# Side-chain preferences of a minibinder against a Nocardioides DinB superfamily protein

A threonine, set between a proline and a serine in a surface loop, is the landmark of this site on a DinB superfamily protein from Nocardioides. A neighbouring loop rich in aspartate lends the site much of its negative charge. The starting binder has 81 residues and meets the target mainly through its second and third helices.

Target sequence: MDTPDLKSDLIGHLDRLNEAVLHKLDGLTEYDLRRPMTPTSTNLLGVTLHLASLQAEYFGTTFGRPFPREGELYFLTDDDADPQDDLWVRPESTSAWVIDLYRASWEHAQETFAPLALDAPGRIPTSRHAEVTLGGMLVHMVDETARHAGHMDVVRELIDGAVGRYAGDGNIIDGYDWAAHRDRVEAGARDAQERAGS

Starting binder: MKPNISLEEFEKELHAFLDRKIAELGDLNDSIDLIVYKVLQKIRYKLYAYRKEGRIGDATLEEYIAVLERIRDKYYELKDQ

This is the structural model for those sequences.
């Protein structure tokens, strides 16, 4: 009796999520990659840097195998770093560096967990829940990446209308009248508000 | 942070630093966990860099990490009350 391998399933999901994150960066100017898109400054490149730093720690020092480039994460060592500095990219750091760092963090992560079982122990000493397992970290990283990829989907669409997890995403109906649909949704929202008692 | 000071001085200075950072936040009790985590993470990565550069050894790194863990536990204990 064969069952799906949970470790391979989690890694496969995270691999596809990594590619979706990178897809959302394609074809944008430096300004559009970096500019704040919400009052709390959500931005595409900053989210990517944040995910790279988490991936580097969770599958690096957490399992005794430091990410070789962890010293490049300036917000971890700079004396003046603000608590939000992992969520935007300072102007002296290139977008190419962020993309390369993200790819490198994923390559390093795969080397870390290839020989480990899901119950392999890890440690994050300064976390409230310092004792972890590989399985727990894989689930947490899938959750973290999926949530942020969803933020990036909306932010990217607001910038230039681009949609889809990848090129040719079949969940996006080709030739659909999105303007008519948007008008219908807007009208429905106003109608529902009136019905609710105003 | 200077890893060549005594562990007692390091712990005392870190307590004072965290107390100032928390005071600067005013009534941001819900944010204390994030600030403590971020401050201790930065110090941890500075210590890793010192270890990689050969400025401290494994035993010294572990002693400093144990200080960070005591600090973490103190601030989380206070917040859980």
């Amino acid at each position: 009796m064969d069952t799906p391998d949970l470790k391979s399933d989690l890694i496969g999901h995270l691999d596809r999520l990594n590619e979706a994150v990178l897809h959302k960066l394609d074809g944008l100017t430096e300004y559009d990659l970096r500019r704040p898109m919400t009052p709390t400054s959500t931005n595409l490149l900053g989210v990517t840097l944040h995910l790279a730093s988490l991936q580097a720690e969770y599958f690096g020092t957490t399992f005794g195998r430091p990410f070789p480039r962890e010293g490049e994460l300036y917000f971890l060592t700079d004396d003046d770093a603000d608590p939000q500095d992992d969520l935007w990219v300072r102007p002296e750091s290139t977008s190419a560096w962020v993309i390369d760092l993200y790819r490198a963090s994923w390559e390093h992560a795969q080397e870390t967990f290839a020989p480990l079982a899901l119950d392999a122990p890890g440690r994050i000493p300064t976390s409230r829940h310092a004792e972890v397992t590989l399985g727990g970290m894989l689930v947490h990283m899938v959750d973290e990446t999926a949530r942020h990829a969803g933020h990036m989907d909306v932010v990217r669409e607001l910038i230039d209308g681009a949609v889809g997890r990848y090129a040719g995403d079949g969940n996006i109906i080709d030739g659909y009248d999105w303007a008519a649909h948007r008008d219908r949704v807007e009208a429905g929202a106003r109608d529902a508000q009136e019905r609710a008692g105003s | 942070m200077k890893p060549n000071i005594s562990l007692e001085e390091f712990e005392k200075e870190l307590h004072a630093f965290l107390d100032r950072k928390i005071a600067e936040l005013g009534d941001l009790n819900d944010s204390i966990d994030l600030i403590v985590y971020k401050v201790l993470q930065k110090i941890r990565y500075k210590l890793y860099a010192y270890r990689k550069e050969g400025r401290i050894g494994d035993a010294t790194l572990e002693e400093y990490i144990a200080v960070l863990e005591r600090i973490r536990d103190k601030y989380y204990e206070l917040k859980d009350q």

All structures here are computed, and each effect comes from comparing predicted interfaces rather than from measurement. Mutations always refer to the binder, and each variant is compared with the parent sequence, the best design at that point.

## 1. D33N+Y37D+K52S

The D33N+Y37D+K52S variant is predicted to bind far less tightly than the parent sequence, and has no reliable placement. In the parent, binder D33 grazes target R128, Y37 rests against target T126 and S127, and K52 hydrogen-bonds to the backbone of target P68. Removing positive charge and adding an aspartate may suit this acidic site poorly, but the mutations cannot be judged separately.

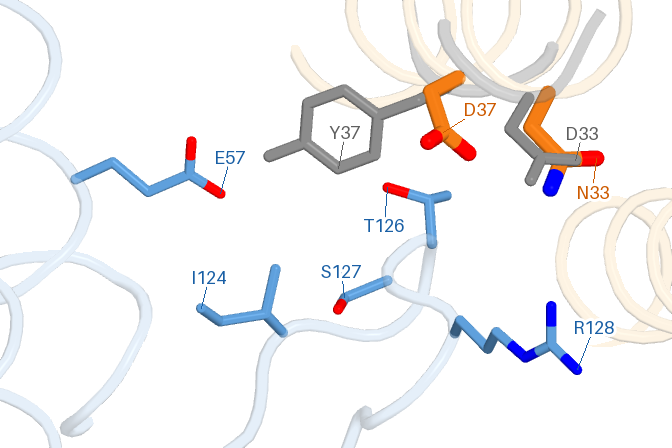
Y37D and D33N, laid onto the parent's pose near target T126, S127 and R128, with old side chains gray, new ones orange and target residues blue. Throughout, dashed lines are the polar contacts of just the one model drawn; the text goes by what most predictions agree on, which may be fewer bonds.

## 2. K42M+R44F+Y76W

It would seem that K42M+R44F+Y76W lowers predicted affinity. Methionine 42 touches target D79 but forfeits the lysine's hydrogen bonds to the backbone of target D78 and D79. Phenylalanine 44 lies against target T61, P125 and T126, losing the arginine's salt bridge to E57 and hydrogen bond to T126. Tryptophan 76 still meets target R128, and helix 1 gains contacts. The lost salt bridge is a plausible cause, though not an isolated one.

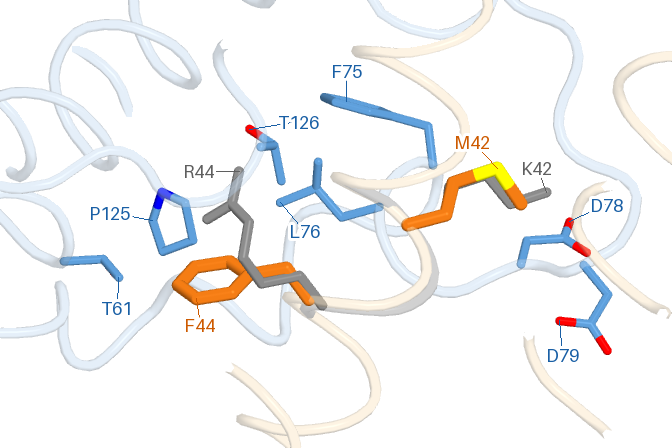
K42M and R44F with target T61, D78, D79, P125 and T126.

## 3. L40N

With L40N applied, predicted binding is greatly reduced, and the complex no longer settles into a dependable arrangement. Binder L40, in helix 2, sits against target T126. Asparagine is similar in size but polar, so the result suggests that this contact needs a nonpolar surface.

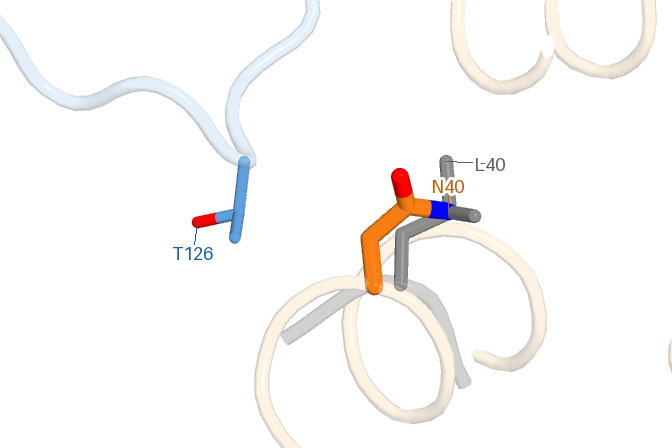
L40N beside target T126.

## 4. K12Q+L40F+I65K

K12Q+L40F+I65K sharply weakens modelled binding, leaving the binder's position uncertain. Binder K12 has no lasting target contact, whereas L40 covers target T126 and I65, in helix 3, covers P125. Phenylalanine may be too bulky for the former spot, or lysine too polar for the latter.

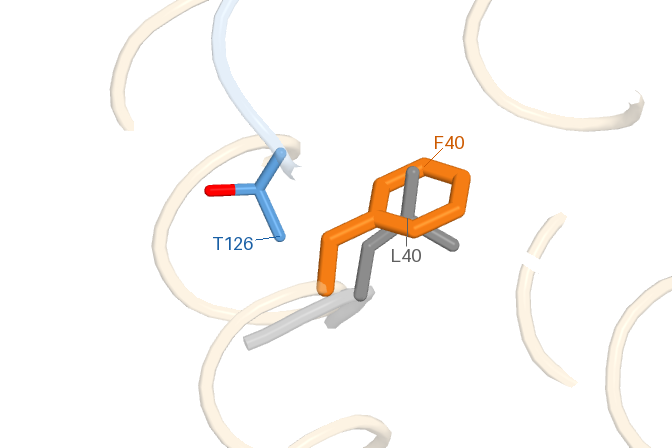
L40F beside target T126.

## 5. E69D

The complex with the E69D variant is predicted to be less tight than that of the parent sequence. The shorter acid, in helix 3, keeps both the salt bridge to target R123 and the contact with P125. Elsewhere, binder Y45 gains a hydrogen bond to target E57, and binder Y37 leaves target T126. These contacts do not clearly explain the loss, although glutamate's extra reach may allow a less strained salt bridge.

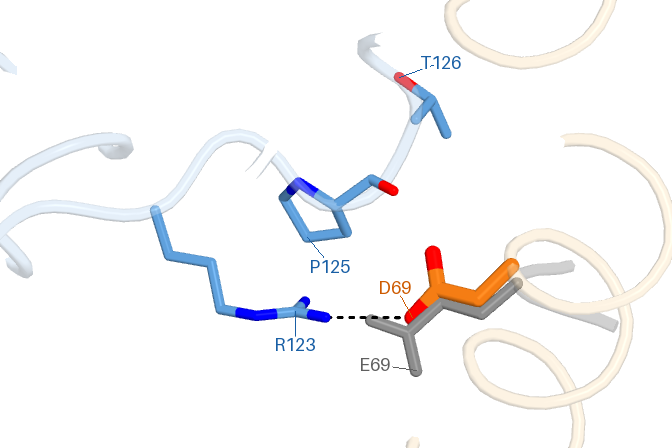
E69D with target R123, P125 and T126.

## 6. Y37M

Y37M appears to leave predicted affinity about where it was. The tyrosine in helix 2 lies against target T126 and S127, while methionine makes no persistent contact. The ring therefore seems dispensable, and its removal alone is unlikely to explain variant 1.

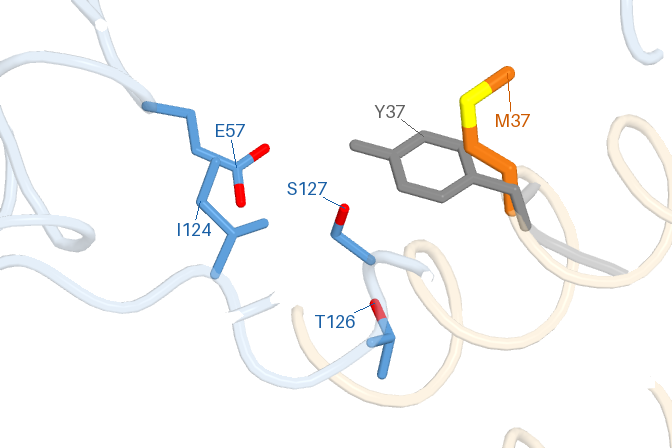
Y37M near target T126 and S127.

## 7. D33E+Y45A+Y48F

With D33E+Y45A+Y48F applied, modelled binding falls steeply and no trustworthy complex emerges. In the parent, binder D33 only brushes target R128, Y45 spans target E57, E70 and L76, and Y48 leans on target T61. Cutting Y45 back to alanine removes a broad contact surface and is the likeliest cause, though the other mutations may contribute.

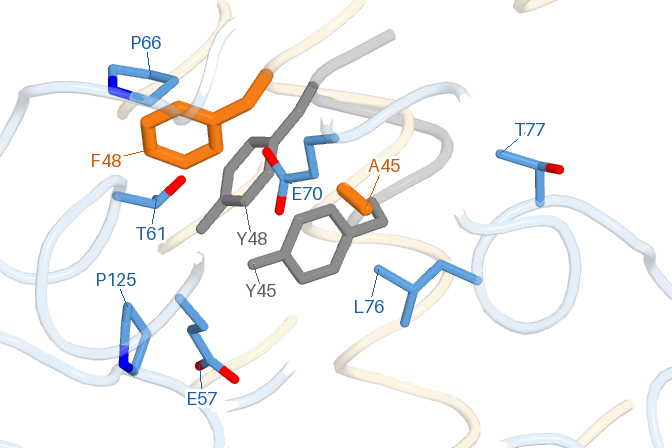
Y45A and Y48F with target E57, T61, E70 and L76.

## 8. K42I

K42I strengthens predicted binding and enters the parent sequence. The lysine in helix 2 touches target L76 and hydrogen-bonds to the backbone of target D78 and D79. Isoleucine gives up those bonds and nestles against target L76 and T77, while binder F17 gains contact with target D79. Despite the loop's acidity, a compact, branched hydrocarbon seems to fit this spot better than a flexible cation.

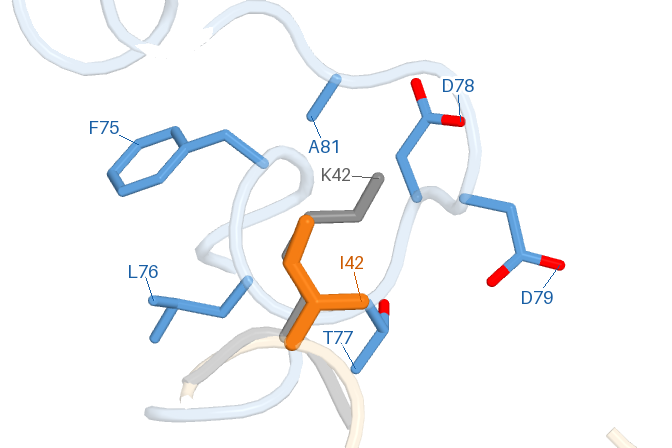
K42I with target L76, T77, D78 and D79.

## 9. L25Y+D27S+V39A

The L25Y+D27S+V39A variant is predicted to bind far more tightly than the parent sequence, and replaces it. Tyrosine 25, in helix 1, preserves the leucine's contact with target P83 and adds a hydrogen bond to target D82. Binder positions 27, in a loop, and 39, in helix 2, make no stable target contact before or after.

The interface also shifts. Binder Q41 leaves target L76 and hydrogen-bonds to T126, binder I42 trades target L76 for D78, and binder R44 loses contact with target P125. The new tyrosine bond, the lower negative charge and a smaller residue at 39 could each contribute.

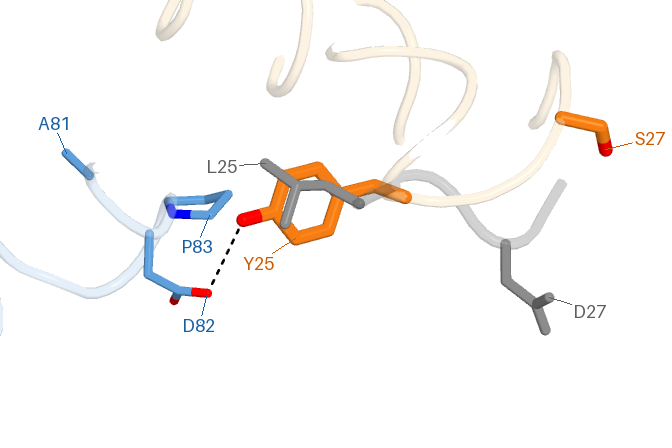
L25Y and D27S, with target A81, D82 and P83.

## 10. R70K

R70K seems to leave computed affinity much as it was, and is not retained. Neither side chain at this helix 3 position engages the target, and the positive charge is conserved.

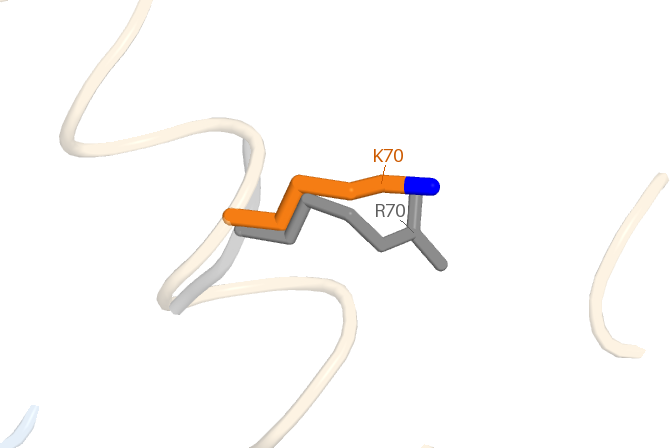
R70K, with no target residue close enough to draw.

## 11. Y25I

With Y25I applied, binding is predicted to be roughly maintained, and the parent keeps its tyrosine. Isoleucine loses the hydrogen bond to target D82 and the contact with P83, which binder I35 now touches. The tyrosine's bond is thus unlikely to account by itself for the gain in variant 9.

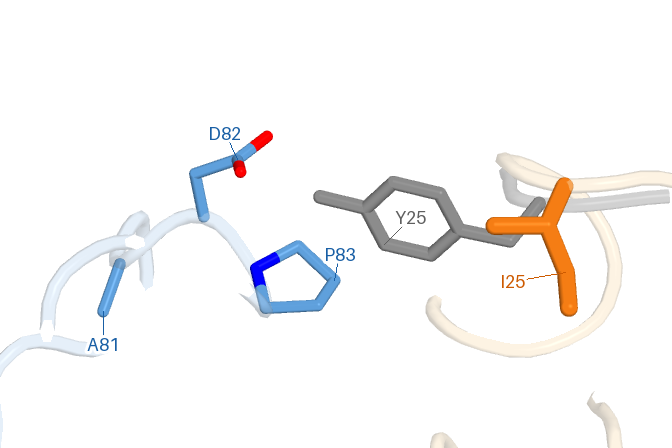
Y25I with target A81, D82 and P83.

## 12. L18V+L28E+S31G

L18V+L28E+S31G leaves modelled binding essentially unchanged. These positions, in helix 1, the following loop and helix 2, form no regular target contacts in either design. Binder R44 and L68 gain contact with target P125, while binder Y76 loses a backbone hydrogen bond to target R128, to little net effect.

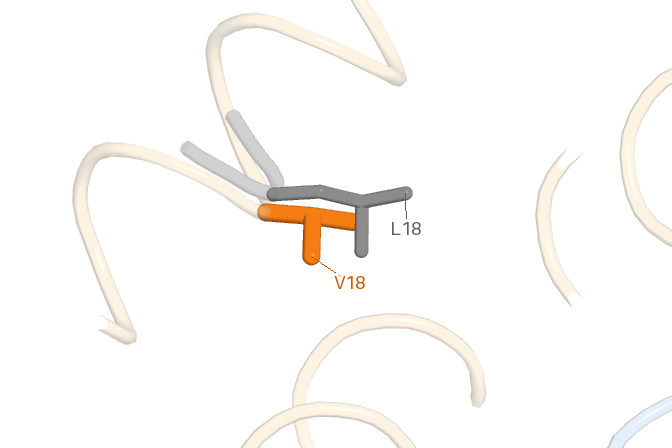
L18V, with no target residue within drawing range.

## 13. I22L

The I22L variant is expected to bind about as tightly as the parent sequence. It swaps one hydrophobic isomer for another in helix 1, and neither has a sustained contact with the target.

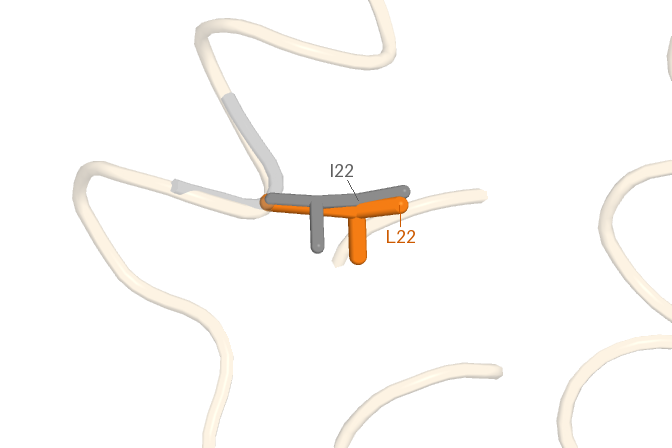
I22L, with no target residue near enough to show.

## 14. A39E+I42K+K79R

It would seem that A39E+I42K+K79R leaves predicted affinity lower. Glutamate 39 just reaches target A81, placing an acid near the aspartate-rich loop, and binder position 79 stays out of contact. The restored lysine 42 exchanges contacts with target T77 and D78 for L76 and hydrogen bonds to the backbone of D79 and A81. Binder F17 and K21 lose their hold on target D79, and binder Y25 its bond to target D82. The decline agrees with variant 8, although glutamate 39 may share responsibility.

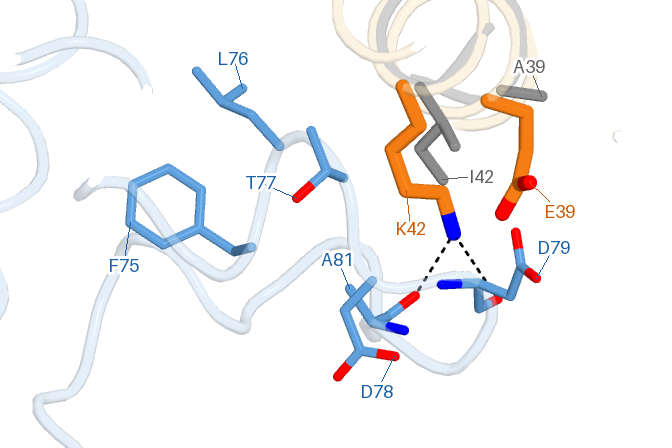
I42K and A39E with target L76, T77, D78, D79 and A81.

## 15. Y25L+S31D+E69D

With Y25L+S31D+E69D applied, binding is presumably reduced, according to the prediction. Leucine 25 stays against target P83 but cannot hydrogen-bond to D82, and position 31 remains free of the target. Aspartate 69 keeps the salt bridge to target R123 and swaps contact with P125 for a hydrogen bond to the T126 backbone. Binder Q41 and R44 lose hydrogen bonds to target T126 and T61, respectively. Since E69D is unfavorable alone, it is the leading suspect.

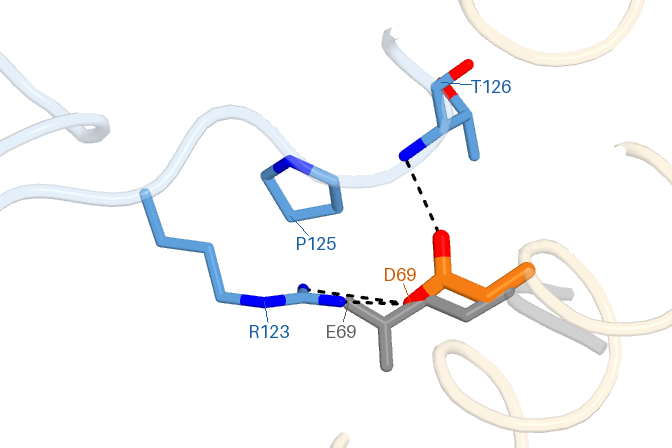
E69D with target R123, P125 and T126.

## 16. N29S

N29S makes no appreciable difference to predicted binding. Both residues are small and polar, and this binder loop position has no consistent contact with the target.

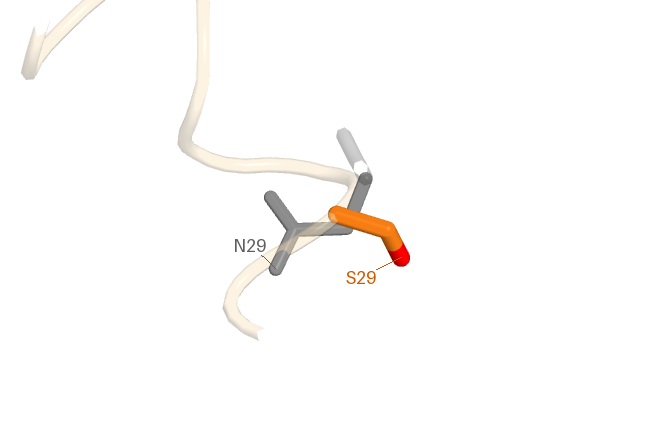
N29S, with no target residue close enough to appear.

## What the target wants from a binder

The best design is variant 9, which carries L25Y+D27S+V39A+K42I. It has a confidently modelled interface and is predicted to bind far better than the starting binder.

Final binder: MKPNISLEEFEKELHAFLDRKIAEYGSLNDSIDLIVYKALQIIRYKLYAYRKEGRIGDATLEEYIAVLERIRDKYYELKDQ

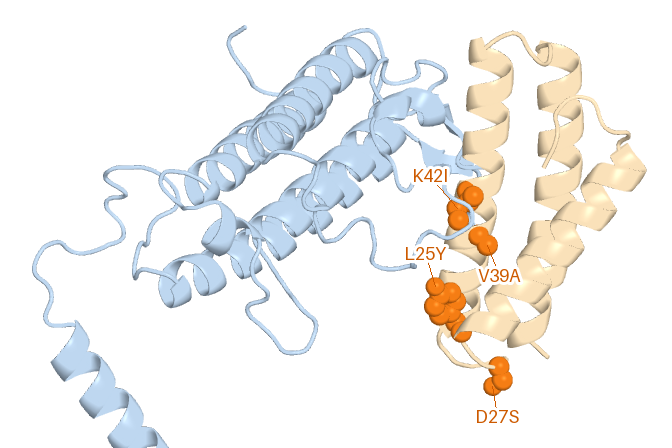
The final complex, with the target pale blue, the binder pale orange and side chains that differ from the start as orange spheres.

The predictions favor aliphatic side chains against the target's proline and threonine, with binder L40 on T126 and, less certainly, I65 on P125. They also favor isoleucine over lysine at binder position 42, beside target T77 and D78, and glutamate over aspartate at 69, opposite target R123. Mutations made in combination tentatively support keeping R44, which pairs with target E57, and the aromatic Y45, which lies against target E70 and L76.

Around these positions, binder K38 and K46 form salt bridges with target D86 and D79, and binder D33 and D80 with target R128, though none is varied alone. L25Y, D27S and V39A are favored as a set, even if the tyrosines at 25 and 37 each appear replaceable. The clearest things to avoid in the models are a polar residue such as asparagine at 40, lysine at 42 and a shortened acid at 69. Trimming Y45 or placing an acid near the aspartate-rich loop also looks risky.